A minibinder against bacterial acyl carrier protein

The starting design is a 77-residue minibinder that lays two helices against a bacterial acyl carrier protein. All structures and binding outcomes here are computational predictions, and none comes from an assay.

Target sequence: MAVFEDVRDVVVEQLSVDADAVKLDSKIVEDLGADSLDVVELIMALEDKFDVEIPDSDAEKLLTIKDVVDYIEKL

Starting design: SMLMKKIEEAEETAIQVLITILMRAKRRGKPDVMKQAREVDPKLMALQARKEEGTEELLEQLEAVIAEAEEVKKLVN

This is the structural model for those sequences.
């Protein structure tokens, strides 16, 4: 759960969305209104938050908040 | 419906291709490629707004966006 809360905080900051709008099943583009650049900037903010590098081959698959949380939890 | 599933899959593919392009271009310092990818993005967003139309024409337009994105991706392969 702490990973979700950390991810939510980054998403709220990067996308300027309400915390209540961010759920595990939220689609980052379709539900949270991000375009592709917003997603890339979000991924880079997540890299900074969690001190990791996310290869482009993994980054392209991070389409929902759950995808992001699951990815970070496996590190 | 099958057509709606194809539209959703095409949309997802377009998003994935653009993310890959933008990640590579930003990390490699290729602003010209960033600019080209940024020109494709609004076309995708406009088609996403029409997704509920569920038409063959919409699917064809999404496939054209994918093809355009794949051409840009060649610049960062």
């Amino acid at each position: 759960m702490a990973v979700f809360e950390d991810v939510r905080d980054v998403v709220v900051e990067q996308l300027s969305v309400d915390a209540d709008a961010v759920k595990l099943d939220s689609k980052i583009v379709e539900d949270l209104g991000a375009d592709s650049l917003d997603v890339v900037e979000l991924i880079m903010a997540l890299e900074d938050k969690f001190d990791v590098e996310i290869p482009d081959s993994d980054a392209e698959k991070l389409l929902t908040i759950k995808d992001v949380v699951d990815y970070i939890e496996k590190l | 419906s099958m057509l709606m599933k194809k539209i959703e899959e095409a949309e997802e593919t377009a998003i994935q291709v653009l993310i890959t392009i933008l990640m590579r271009a930003k990390r490699r310092g290729k602003p010209d490629v960033m600019k080209q990818a940024r020109e494709v993005d609004p076309k995708l967003m406009a088609l996403q707004a029409r997704k509920e139309e569920g038409t063959e024409e919409l699917l064809e337009q999404l496939e054209a966006v994918i093809a355009e994105a794949e051409e840009v991706k060649k610049l960062v392969n």

On the binder's first helix, Ile15, Ile19, Leu22 and Met23 cover a nonpolar patch that includes target Val29, Leu37, Val39, Val40 and Ile43. Farther along, binder Arg24 and Arg27 pair with target Asp56 and Glu47. From the second helix, Asp41 hydrogen-bonds to target Ser36, and Met45 rests on target Val29 and Asp35. Each trial makes one substitution in the best binder so far, called the template.

In the first trial, variant Ile15Lys behaves as a severely compromised binder in the prediction. Lysine still touches target Val29 and adds a salt bridge to Glu30, but other binder residues lose contacts with target Val29, Leu37 and Leu63. The new charge pair apparently cannot pay for the disturbed packing.

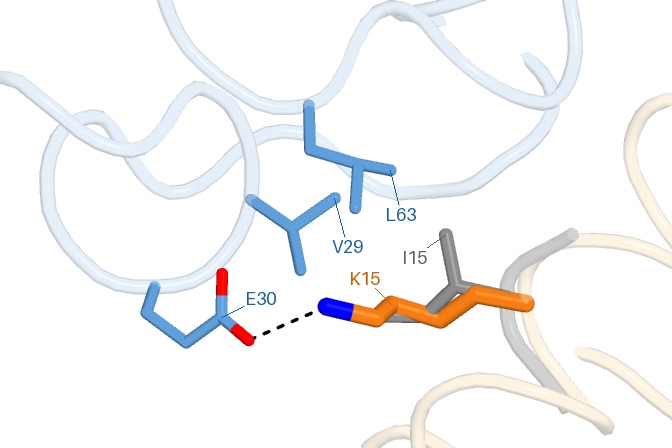
Ile15Lys with target Val29, Glu30 and Leu63, showing the old side chain in gray, the new one in orange and target residues in blue. Each close-up shows one of several predicted models, with close polar atoms joined by dashes; the description keeps to bonds found in a majority of the models.

The Asp41Glu substitution spares predicted affinity. The longer acid keeps the hydrogen bonds to target Ser36, which may be why some lost packing at binder Ile19 and Met45 is tolerated. A tie leaves the template unchanged.

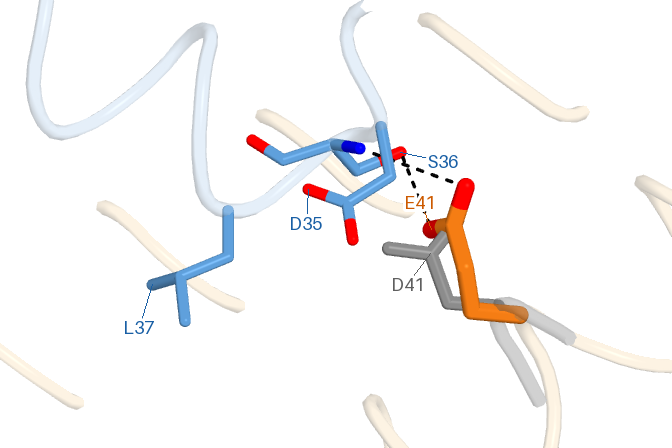
Asp41Glu with target Asp35, Ser36 and Leu37.

Variant Thr20Lys, modelled against the target, shows essentially no change in affinity. A hydrogen bond to target Glu60 becomes a salt bridge, and the lysine also lies against target Asp56. One polar contact seems to serve about as well as the other, and threonine stays.

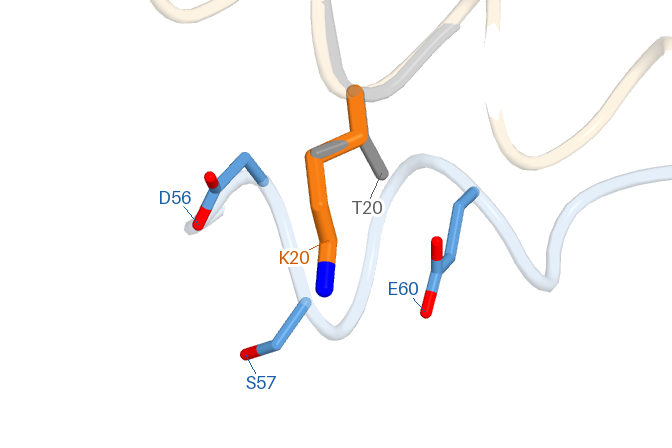
Thr20Lys with target Asp56, Ser57 and Glu60.

Ile15Ser is likely a major setback for computed binding. Serine gives up target Val29 and only grazes Ser36, while binder Gln16 and Ile19 also lose contacts. Isoleucine's nonpolar bulk probably helps seat this whole stretch of helix.

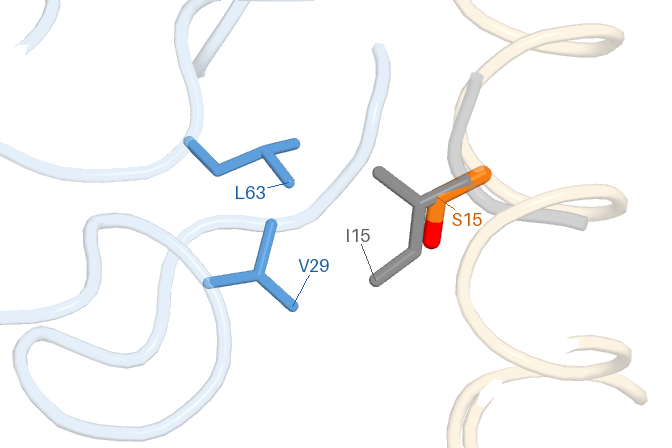
Ile15Ser with target Val29 and Leu63.

Consider Gln48Leu, which is predicted to improve binding. Old and new side chains alike merely brush target Val29 and Glu30 from the second helix, so the contacts do not explain the gain. Leucine's preference for helices may contribute. Leu48 enters the template.

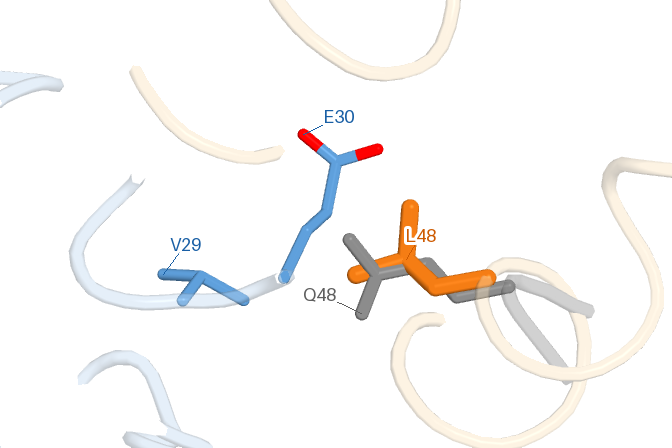
Gln48Leu with target Val29 and Glu30.

I'd call Ala14Gly a heavy loser for predicted binding. This first-helix alanine has no lasting contact with the target, yet the glycine variant cannot be placed reliably on it. Glycine makes a backbone more flexible and may destabilize the helix that carries much of the interface.

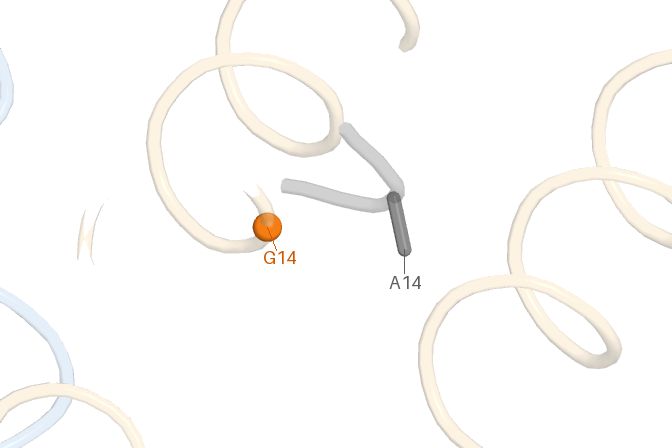
Ala14Gly laid onto the template's pose, with no target residue near enough to draw.

Variant Leu22Phe behaves as an improved binder in the prediction. The ring meets the same target residues as leucine: Ser36, Leu37 and Val40. Meanwhile, binder Ile19 reaches target Val40, and binder Asp41 adds contact with target Asp35 and a hydrogen bond to the Leu37 backbone. The larger side chain plausibly makes a snugger fit. The template now carries Phe22 and Leu48.

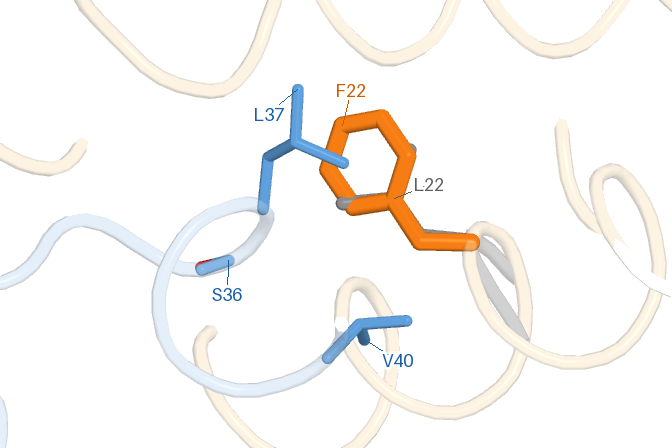
Leu22Phe with target Ser36, Leu37 and Val40.

The Met34Arg substitution sharply compromises predicted affinity. Methionine, on the second helix, only skims target Leu37, and arginine finds no stable partner. Elsewhere, binder Ile19, Arg38 and Lys51 lose their respective contacts with target Val40, Leu37 and Glu30, suggesting that methionine helps position other parts of the binder.

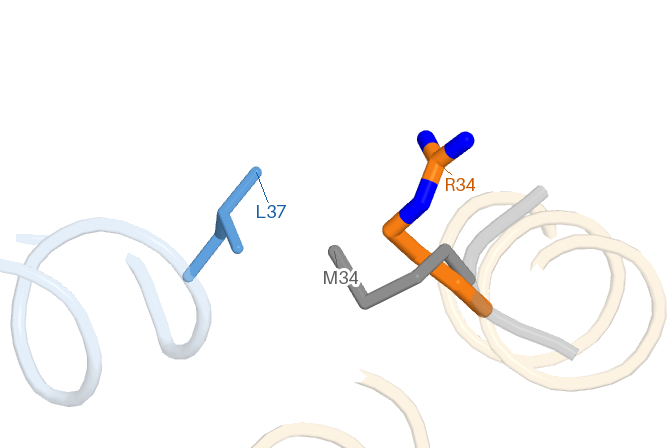
Met34Arg with target Leu37.

Variant Arg24Tyr, modelled against the target, shows a loss in affinity. Arginine lies against target Asp56 and forms a salt bridge with it, whereas the neutral tyrosine hardly reaches it. Binder Met23 and Arg27 pick up contacts with that aspartate, apparently without making up the difference.

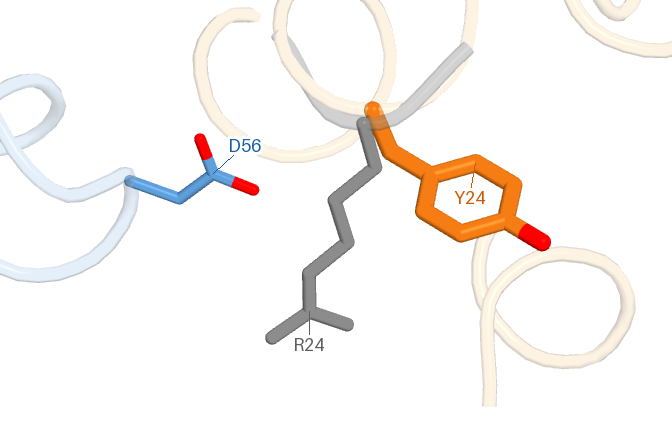
Arg24Tyr with target Asp56.

Asp41Lys is likely a severe setback for computed binding. Despite the like charge of target Asp35 nearby, the aspartate hydrogen-bonds to target Ser36 and to the backbone of Ser36 and Leu37. With lysine, no dependable bound arrangement emerges. Reversing the charge looks attractive on paper, but lysine's side chain cannot accept hydrogen bonds, which is probably what aspartate and glutamate supply here.

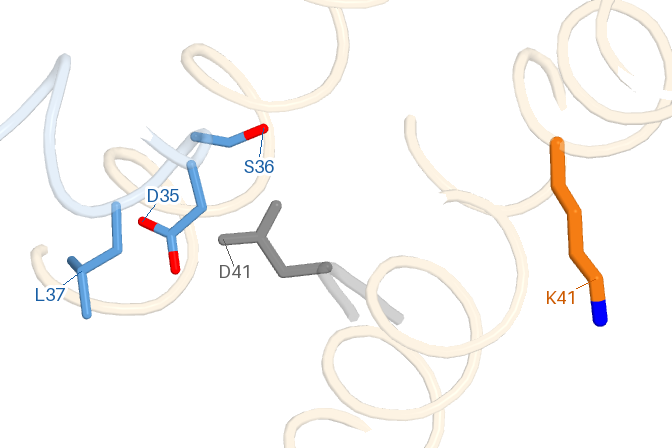
Asp41Lys laid onto the template's pose, with target Asp35, Ser36 and Leu37.

Consider Ile15Lys again, which on the present template is predicted to worsen binding. It once more keeps target Val29 and pairs with Glu30, but binder Lys51 loses its own bridge to that glutamate. Binder Leu18 and Ile19 also lose packing, though Met23 gains some. The new salt bridge thus looks like a mere exchange, bought at the cost of fit.

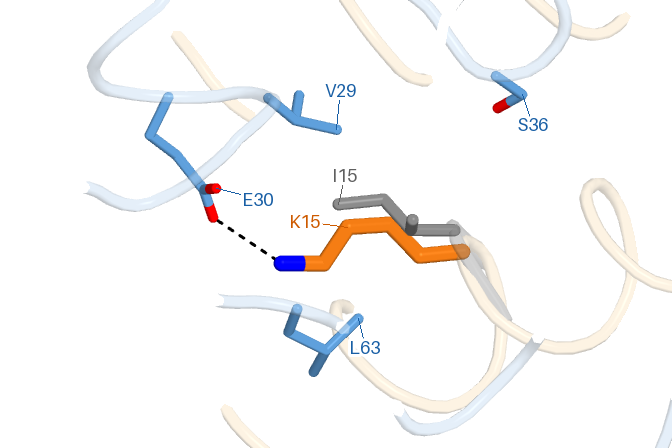
Ile15Lys with target Val29, Glu30, Ser36 and Leu63.

I'd call Met45Tyr a loser for predicted binding, by a wide margin. Methionine fits against target Val29 and Asp35, while the tyrosine variant has no trustworthy placement. A rigid ring may not fit where a flexible chain does, although there are no new contacts to confirm this.

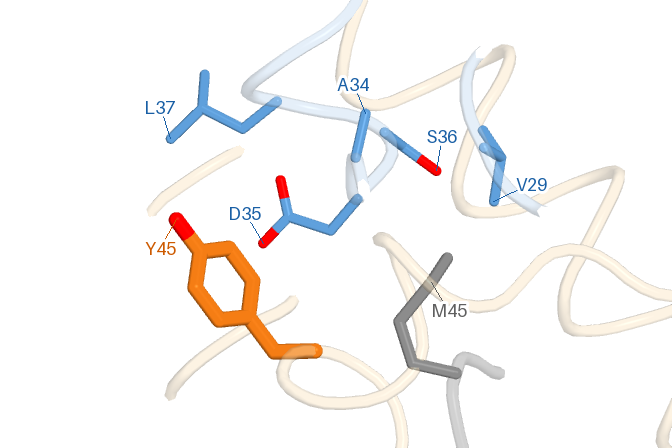
Met45Tyr laid onto the template's pose, with target Val29, Ala34, Asp35, Ser36 and Leu37.

Variant Ile15Asn behaves as a badly compromised binder in the prediction. Asparagine leaves target Val29 and makes only glancing contact with Ser36. Binder Glu12 loses target Leu63, and binder Met23 trades target Ala59 for Asp56. Together with serine and lysine, this suggests that position 15 needs nonpolar character as well as size.

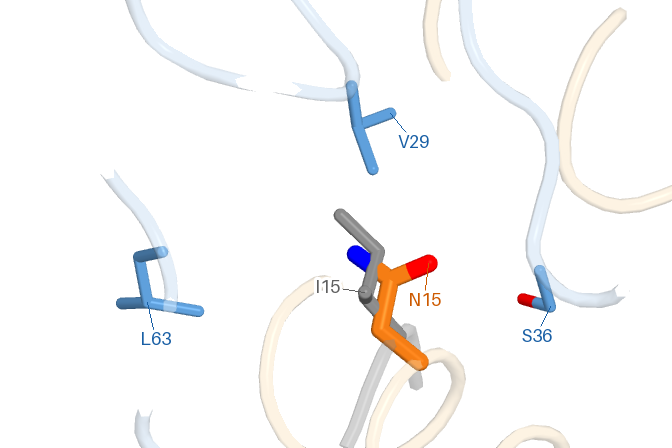
Ile15Asn with target Val29, Ser36 and Leu63.

The Arg27Tyr substitution compromises predicted affinity. Arginine forms a salt bridge with target Glu47 and a hydrogen bond to the backbone of target Ile54. Tyrosine manages only a hydrogen bond to Glu47, so the missing charge, the missing backbone bond or both may be responsible.

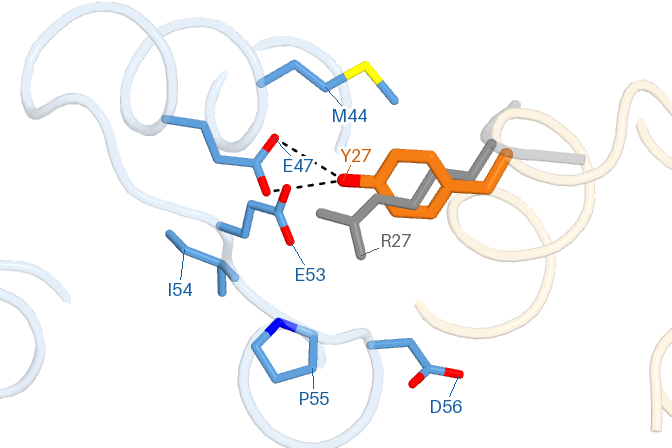
Arg27Tyr with target residues including Met44, Glu47 and Ile54.

Variant Arg27Lys, modelled against the target, shows no appreciable change in affinity. Lysine preserves both interactions, with target Glu47 and the Ile54 backbone, and also touches target Met44. Either positive side chain appears adequate, and the template keeps arginine.

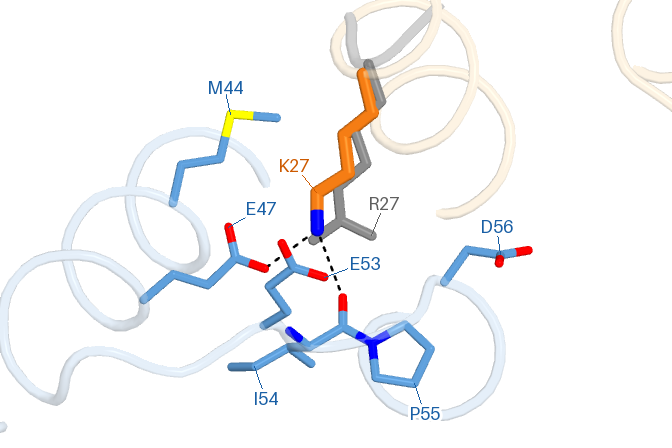
Arg27Lys with target residues including Met44, Glu47 and Ile54.

Arg27Gln is likely a setback for computed binding. Glutamine holds neither target Glu47 nor Ile54, and binder Ile19 and Lys51 lose contacts with target Val40 and Glu30. Being able to donate a hydrogen bond seems insufficient here without length and positive charge.

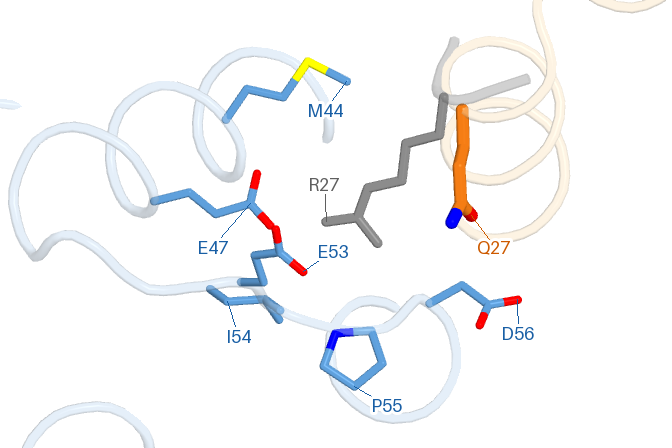
Arg27Gln with target residues including Met44, Glu47 and Ile54.

The best design overall is Leu22Phe/Gln48Leu. It is predicted to bind far better than the starting design, and its interface is modelled with confidence.

Final sequence: SMLMKKIEEAEETAIQVLITIFMRAKRRGKPDVMKQAREVDPKLMALLARKEEGTEELLEQLEAVIAEAEEVKKLVN

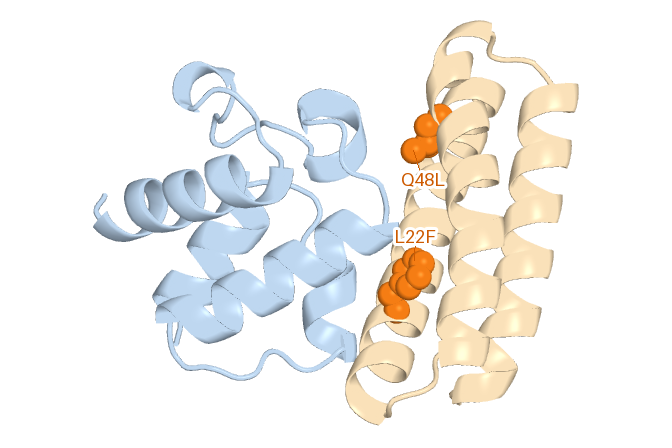
The final complex, with the target in pale blue, the binder in pale orange and binder Phe22 and Leu48 as orange spheres.

The predictions favor a binder whose first helix presents a nonpolar center: isoleucine at 15 against target Val29, and phenylalanine over leucine at 22 against target Ser36, Leu37 and Val40. Binder Ile19 and Met23 complete this surface, though neither is varied here. On the second helix, they favor an acidic hydrogen-bond acceptor at 41 for target Ser36, methionine at 34 and 45, and leucine at 48. Toward the target's acidic rim, they favor arginine at 24 for Asp56 and arginine or lysine at 27 for Glu47, while position 20 accepts threonine or lysine.

The predictions disfavor polar or charged residues at 15, neutral replacements at 24 and 27, lysine at 41 and tyrosine at 45. They also disfavor glycine at 14 and arginine at 34, so a position with little or no target contact should not be assumed free to change.